# Nanobody variants against the THUMP domain of Pseudomonas aeruginosa tRNA sulfurtransferase

The nanobody covered a patch of helices and loops on the THUMP domain of Pseudomonas aeruginosa tRNA sulfurtransferase, a surface that mixes aromatic and aliphatic side chains with charged ones. All structures and binding effects described here were computed, not measured.

Target sequence: REMIERLTCTPGIGHFLEVHEYPLGDFDDILAKCKAHFGDQLAGKTFAVRCKRAGKHAFTSMEVERYVGSGLRRECGAAGIDLKQPEVEVRMEIRLDRLFVIHRQ

Starting nanobody (VHH) sequence: EVQLVESGGGLVQPGGSLRLSCAASGFIFGGNIMSWVRQAPGKGLEWIGVITVFGNTYYNPSLKSLVTISRDNSKNTLYLQMNSLRAEDTATYYCARARVGSWPSDLRNLDIWGQGTTVTVSS

This is the structural model for those sequences.
Amino acid sequence: REMIERLTCTPGIGHFLEVHEYPLGDFDDILAKCKAHFGDQLAGKTFAVRCKRAGKHAFTSMEVERYVGSGLRRECGAAGIDLKQPEVEVRMEIRLDRLFVIHRQ
Amino acid sequence: EVQLVESGGGLVQPGGSLRLSCAASGFIFGGNIMSWVRQAPGKGLEWIGVITVFGNTYYNPSLKSLVTISRDNSKNTLYLQMNSLRAEDTATYYCARARVGSWPSDLRNLDIWGQGTTVTVSS
């Protein structure tokens, strides 16, 4: 199921956010979802993966970020990872057993 | 076909050590949290512990001093090292894949199981 959330465009703010909700799968499923949503944006760009978690999990947000970041860097032709000023921010939230992938169109 | 195959069981003397292996196939092993569980003869299942994709481990507190879980993602293999074995550690040992969204000490969250390997601790 997908939910689209829009920010109203104002001078200096020109982004529309989409939020896509999925059942939480394994780390390869998380990577596949991120690749589907961000893959085309990553070619030649720097990026960072940002994962926010709510709930009790047998993994950390940093493990998700590291796994997904390594996979996207390897598979999407990215210029590299830049944690401070990435050109593309790959955003997700994990809440209990749900995954929310957050990206701009 | 998804498959987990345990090996390395056998007879060991009290105080001895044993290393069990679990070979995984049919899924991407490195992206999955893995667990060990045991069942002594005539008893219920007892969770041993879990290992995350980057090697962080969480153990049943009653077993923590006796066991070490490790993995080699390049070989698609999960390991259980057991030391200072006692007669009460006689059991069938299972590897299992844990669902990511739940705490793996709840055995209902283990979705794929091996057939098990038997360890007998006896003189």

Residues are numbered sequentially along each chain, not by an antibody convention, and all mutations were in the binder.

In the starting design, CDR1 placed Ile28 against target Asp28 and Ile33 against target Phe59. Its Gly31 shared a main-chain hydrogen bond with target Phe27, and its Asn32 bonded to target Asp26. In CDR2, Thr52 and Asn56 hydrogen-bonded to target Glu63, while Val53, Phe54 and Tyr58 provided packing. In CDR3, Val100 lay against target residues Leu24 to Phe27 and Phe59, and Trp103 and Pro104 met the target loop from Lys56 to Ala58. Each variant was built on and compared with the incumbent, the best design up to that point.

## 1. Thr52Val, Asn56Pro and Trp103Glu

Together, Thr52Val, Asn56Pro and Trp103Glu greatly underperformed the starting design in silico, and no reliable pose emerged. Valine and proline lack the polar groups with which Thr52 and Asn56 had bonded to target Glu63. Glutamate replaced a ring that had rested on target Lys56, His57 and Ala58. The individual effects could not be separated.

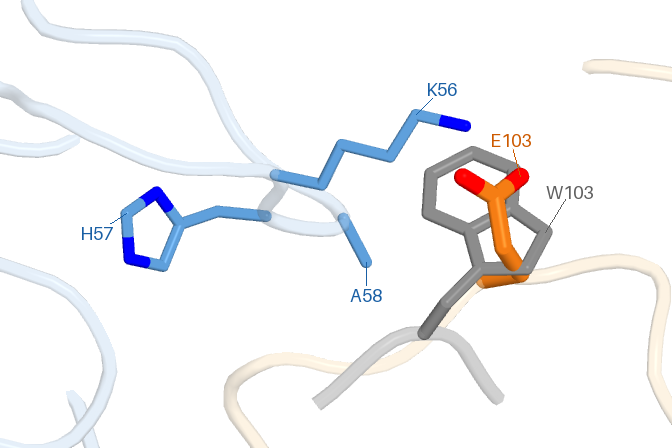
Trp103Glu is shown with target Lys56, His57 and Ala58, with the old side chain in gray, the new one in orange and target residues in blue. Here and below, any dashes link polar atoms that lie close in one sampled model; the discussion ignores those that don't recur across predictions.

## 2. Ile28Ser

Ile28Ser outperformed the starting design in silico by a wide margin and became the incumbent. Isoleucine had pressed a hydrocarbon side chain against target Asp28, whereas serine formed a hydrogen bond with it. A small hydroxyl group in CDR1 was probably a better neighbor for the carboxylate.

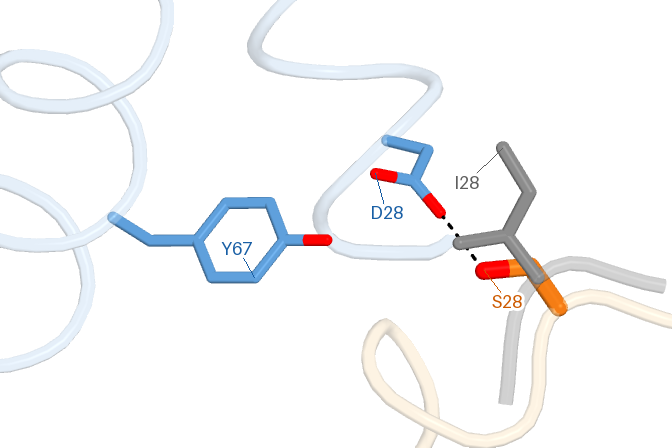
Ile28Ser is shown with target Asp28 and Tyr67.

## 3. Gly101Leu

With Gly101Leu, the design severely underperformed the incumbent in silico. This CDR3 glycine had only grazed target Leu24, His57, Leu96 and Asp97, and the leucine variant could not be placed with confidence. There may have been no room for the side chain, or the loop may have needed glycine's backbone freedom.

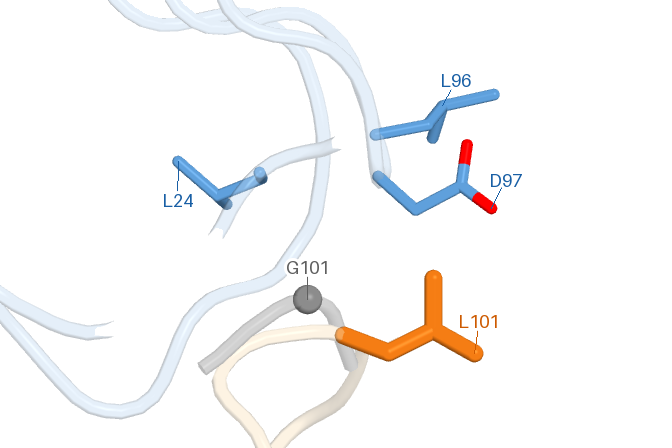
Gly101Leu is shown with target Leu24, Leu96 and Asp97.

## 4. Thr52Leu

Thr52Leu underperformed heavily in silico and yielded no dependable complex. Threonine had both touched and hydrogen-bonded to target Glu63. Leucine is larger and has no hydroxyl, so it plausibly crowded the carboxylate while depriving it of a partner.

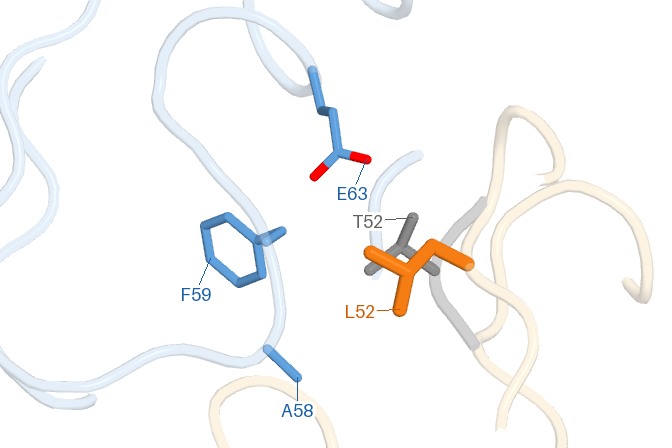
Thr52Leu is shown with target Ala58, Phe59 and Glu63.

## 5. Val100Leu

Val100Leu far outperformed the incumbent in silico and was carried forward with Ser28. Valine had contacted target Leu24, Phe27 and Phe59 in the incumbent. Leucine kept these partners and also reached target Asp26, while binder Ile33 gained contact with target Phe27. The longer aliphatic side chain appeared to fill this largely hydrophobic site more completely.

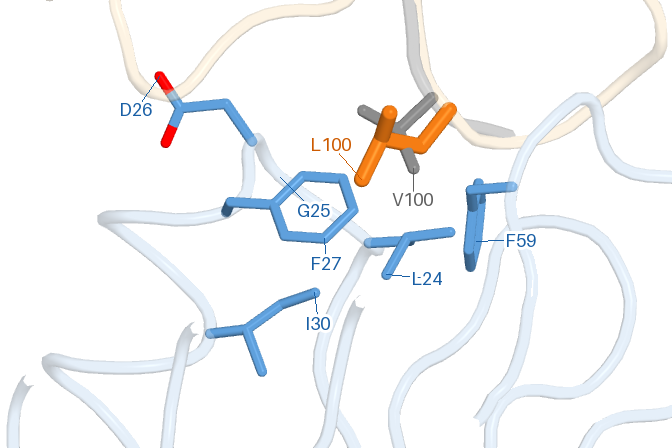
Val100Leu is shown with target Leu24, Asp26, Phe27 and Phe59.

## 6. Val53Pro

Val53Pro roughly matched the incumbent in silico and was not retained. Proline lay against target Phe27 and Tyr67 as valine had, suggesting that either compact nonpolar residue suited these rings. New packing of binder Thr52 against target Phe59, and of binder Asn56 against target Glu63, brought no evident advantage.

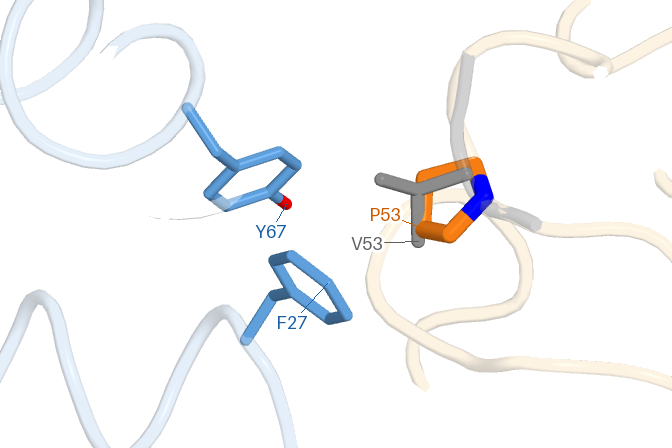
Val53Pro is shown with target Phe27 and Tyr67.

## 7. Ala98Leu, Trp103Gly and Asn109Gly

The CDR3 combination of Ala98Leu, Trp103Gly and Asn109Gly outperformed the incumbent in silico, and all three mutations were kept. Position 103 exchanged tryptophan's packing against target Lys56, His57 and Ala58 for a main-chain hydrogen bond with Lys56. Leu98 brushed target Ala58, whereas alanine had made no persistent contact, and position 109 had no steady partner before or after. Glycine may have let the two backbones approach, but no single mutation could be credited.

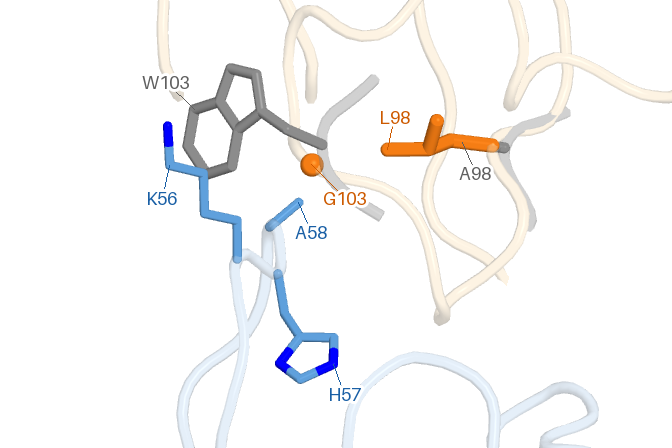
Trp103Gly and Ala98Leu are shown with target Lys56, His57 and Ala58.

## 8. Tyr58His

Tyr58His performed about as well as the new incumbent in silico and was not adopted. The CDR2 tyrosine had only skimmed target Ala58, while histidine hydrogen-bonded to that residue's backbone. Such a bond may gain little when it merely replaces one to water.

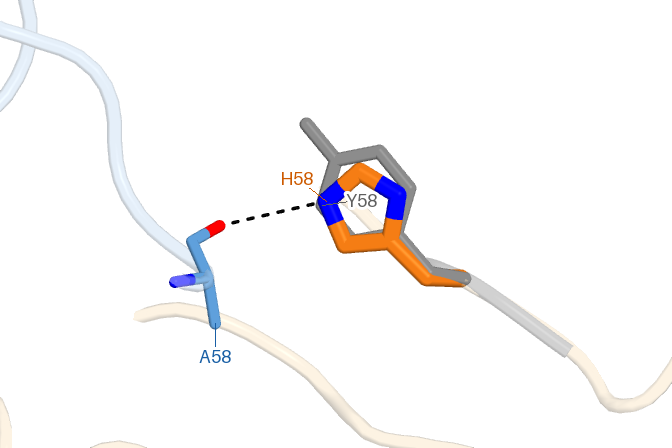
Tyr58His is shown with target Ala58.

## 9. Gly30Lys, Ile33Ser and Leu100Lys

The variant carrying Gly30Lys, Ile33Ser and Leu100Lys greatly underperformed in silico and had no reliable pose. Gly30 had lightly touched target Tyr67, while Ile33 and Leu100 had both rested against target Phe27 and Phe59. Putting a small polar residue and a charged one beside those rings probably disrupted the hydrophobic contact, although Lys30 could also have contributed.

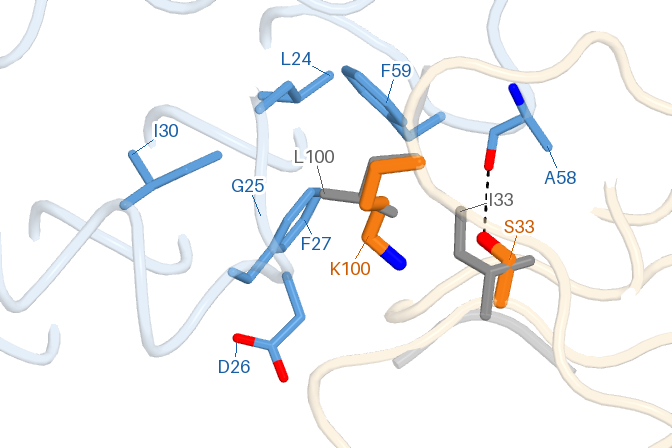
Leu100Lys and Ile33Ser are shown with target Leu24, Phe27, Ala58 and Phe59.

## 10. Leu98Tyr

Leu98Tyr underperformed the incumbent in silico. Where leucine had made glancing contact with target Ala58, tyrosine packed against it and hydrogen-bonded to its backbone. However, the main-chain bond between binder Gly103 and target Lys56 disappeared. The larger ring may have shifted CDR3 at a cost that exceeded its local gains.

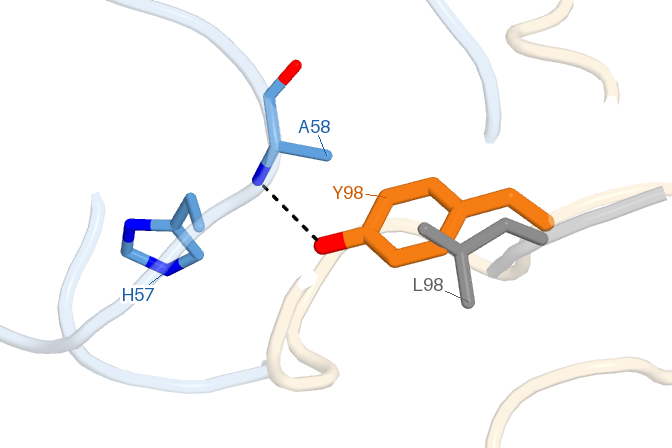
Leu98Tyr is shown with target His57 and Ala58.

## 11. Val50Leu

Val50Leu left performance in silico essentially unchanged, so valine stayed. Leucine turned a marginal CDR2 contact with target Ala58 into fuller packing, while binder Gly103 again lost its bond to target Lys56. The effects may have offset each other, or that bond may have been worth little by itself.

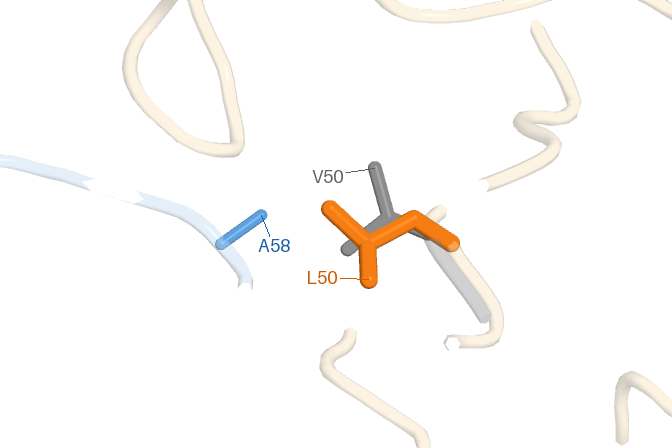
Val50Leu is shown with target Ala58.

## 12. Val50Ser, Val53Tyr and Ser102Asp

Combined, Val50Ser, Val53Tyr and Ser102Asp underperformed in silico by a large margin. Position 50 lost its slight contact with target Ala58, and position 53 kept target Tyr67 but gave up Phe27. Asp102, like serine, only grazed target Lys56, His57 and Ala58. Elsewhere, binder Asn32 stopped packing against target Asp26, although binder Thr52 and Tyr58 gained packing against target Phe59 and Ala58, respectively. A poorer fit around target Asp26 and Phe27 was a possible cause, but no mutation was isolated.

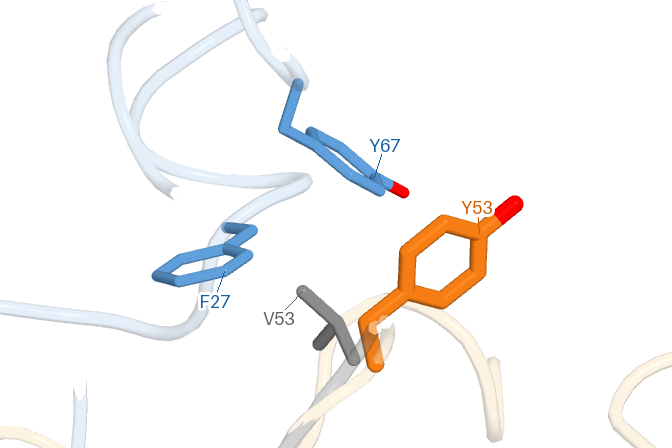
Val53Tyr is shown with target Phe27 and Tyr67.

## 13. Val53Arg, Phe54Asn and Tyr58Arg

With Val53Arg, Phe54Asn and Tyr58Arg in CDR2, the design severely underperformed in silico. Arg53 retained contact with target Phe27 and Tyr67, and Arg58 traded a faint contact with target Ala58 for one with His57. Phe54 had spanned target Glu63, Arg66 and Tyr67, but asparagine scarcely reached Glu63. Losing that ring was the most visible change, though the added positive charges may also have mattered.

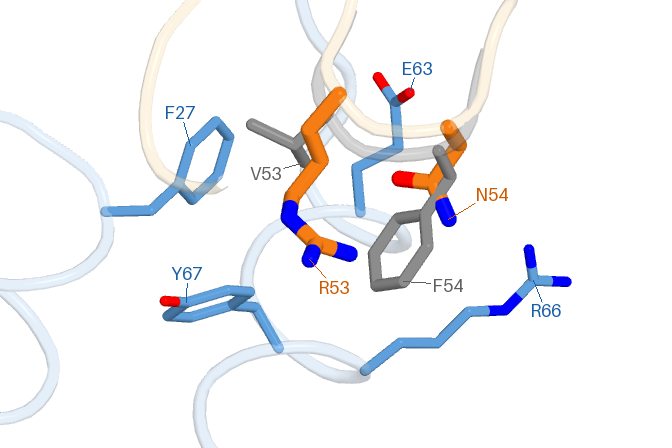
Val53Arg and Phe54Asn are shown with target Phe27, Glu63, Arg66 and Tyr67.

## 14. Leu100His

Leu100His underperformed in silico. In the incumbent, leucine contacted target Leu24, Gly25, Asp26, Phe27 and Phe59. Histidine kept all but Gly25, and binder Val53 lost its packing against target Tyr67. The flat, polar imidazole probably matched this hydrophobic site less well than leucine did.

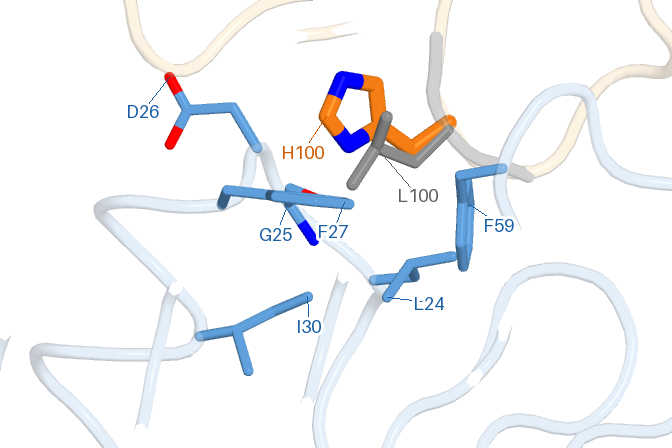
Leu100His is shown with target Leu24, Gly25, Asp26, Phe27 and Phe59.

## 15. Leu100Tyr

Leu100Tyr greatly underperformed the incumbent in silico. Tyrosine preserved leucine's packing partners and added a hydrogen bond to the backbone of target Phe27, but binder Gly31 lost its own main-chain bond to that residue. The longer side chain seemed to make its new bond at the expense of CDR1.

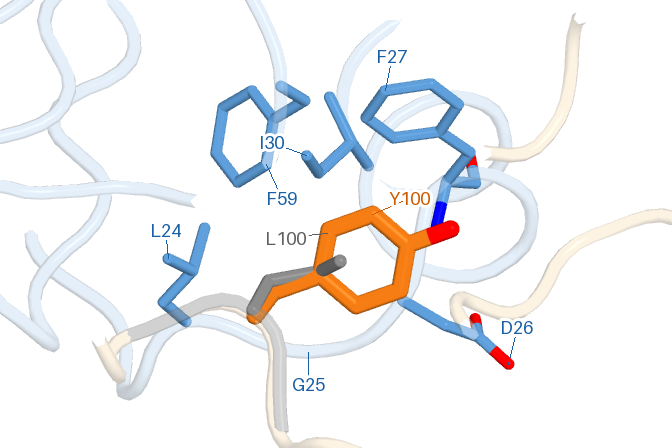
Leu100Tyr is shown with target Leu24, Gly25, Asp26, Phe27 and Phe59.

## 16. Leu100Trp

The Leu100Trp variant underperformed heavily in silico and could not be positioned reliably. The indole was probably too large for the space that leucine had occupied among target Leu24, Phe27 and Phe59, suggesting that hydrophobicity alone was not enough.

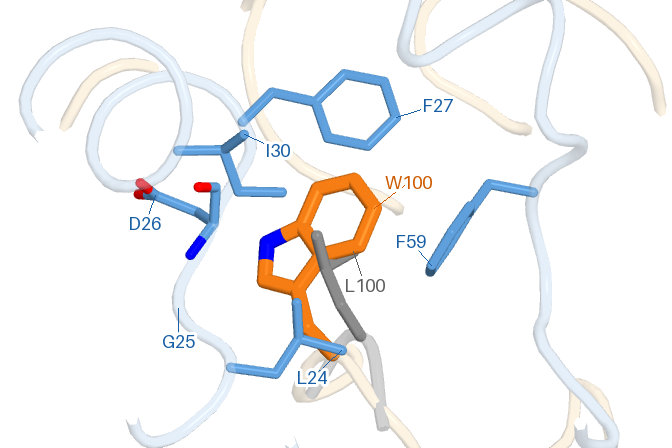
Leu100Trp is shown with target Leu24, Phe27, Ile30 and Phe59.

## 17. Ser28Asn, Ile33Trp and Thr52Ser

Ser28Asn, Ile33Trp and Thr52Ser together underperformed in silico by a wide margin, leaving no trustworthy pose. Asparagine and serine could in principle have preserved the hydrogen bonds to target Asp28 and Glu63. Tryptophan added considerable bulk where Ile33 had fitted against target Phe27, Ala58 and Phe59. Crowding there was plausible, but Ile33Trp was not tested alone.

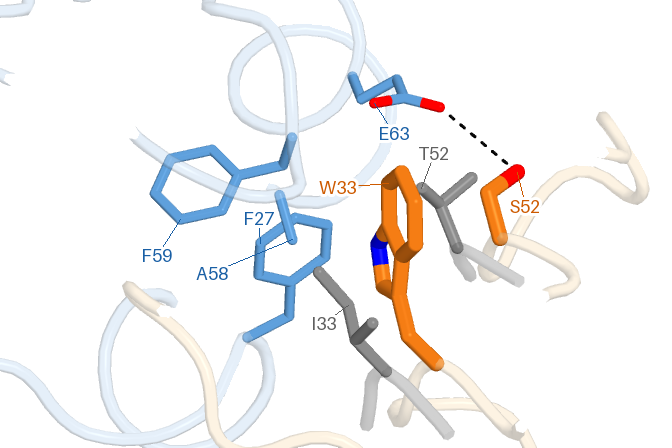
Ile33Trp and Thr52Ser are shown with target Phe27, Ala58, Phe59 and Glu63.

## 18. Tyr58Asp

Tyr58Asp was about level with the incumbent in silico and was not kept. Tyrosine's light touch on target Ala58 vanished, and aspartate found no lasting partner. The original contact apparently contributed little.

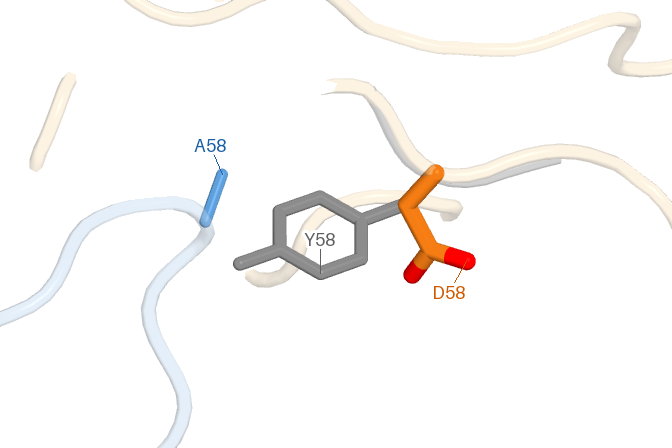
Tyr58Asp is shown with target Ala58.

## 19. Tyr58Ile

Tyr58Ile made no appreciable difference in silico, and the incumbent stood. Isoleucine sat more fully against target Ala58 than tyrosine had. The similar results for histidine, aspartate and isoleucine suggested that binder position 58 had little influence on predicted binding.

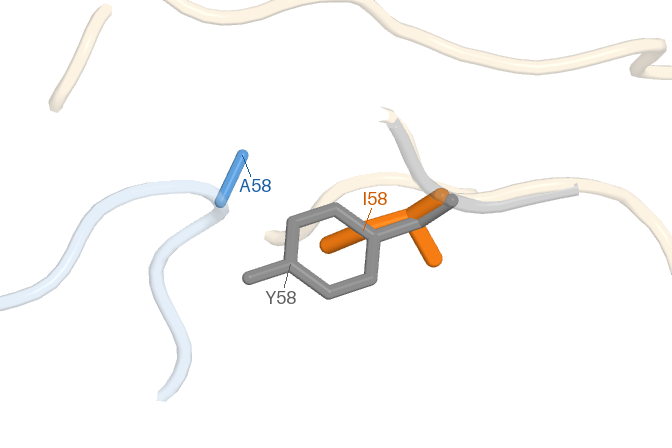
Tyr58Ile is shown with target Ala58.

## The final design

The best design overall was variant 7, carrying Ile28Ser, Ala98Leu, Val100Leu, Trp103Gly and Asn109Gly. It far outperformed the starting design in silico, and its interface was predicted with confidence.

Final sequence: EVQLVESGGGLVQPGGSLRLSCAASGFSFGGNIMSWVRQAPGKGLEWIGVITVFGNTYYNPSLKSLVTISRDNSKNTLYLQMNSLRAEDTATYYCARLRLGSGPSDLRGLDIWGQGTTVTVSS

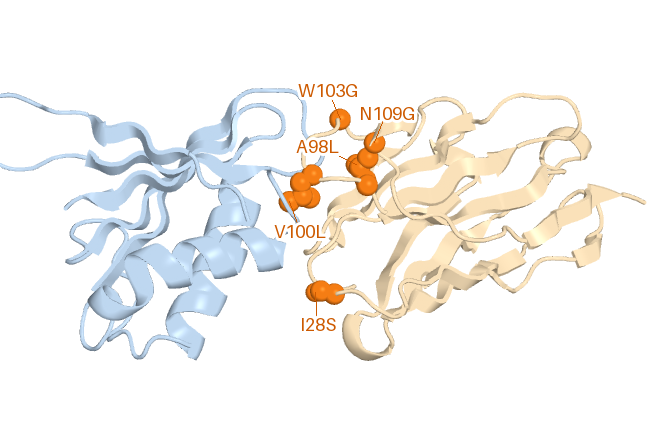
The whole final complex is shown with the target in pale blue, the binder in pale orange and the side chains that differ from the start as orange spheres.

## What the target wants from a binder

The predictions favored a closely fitted hydrophobic center around target Phe27 and Phe59. At binder position 100, leucine was the best residue tested: valine appeared too short, histidine too polar, and tyrosine and tryptophan too bulky. Binder Ile33, valine or proline at 53, and Phe54 extended the packing across to target Tyr67, although positions 33 and 54 were changed only in combinations.

Around this center, the predictions favored small, neutral hydrogen-bond donors facing the target's carboxylates. Single mutations supported binder Ser28 opposite target Asp28 and binder Thr52 opposite target Glu63, while binder Asn32 and Asn56 made similar bonds in the model. In CDR3, glycine was preferred to leucine at 101, and Leu98, Gly103 and Gly109 were favored as a set. Binder position 58 tolerated varied chemistry, and position 50 accepted leucine.

The predictions argued against leucine at binder positions 52 and 101, aromatic rings at 100 and tyrosine at 98. They favored side chains that fitted the existing interface over larger ones that added a hydrogen bond while displacing another between the backbones.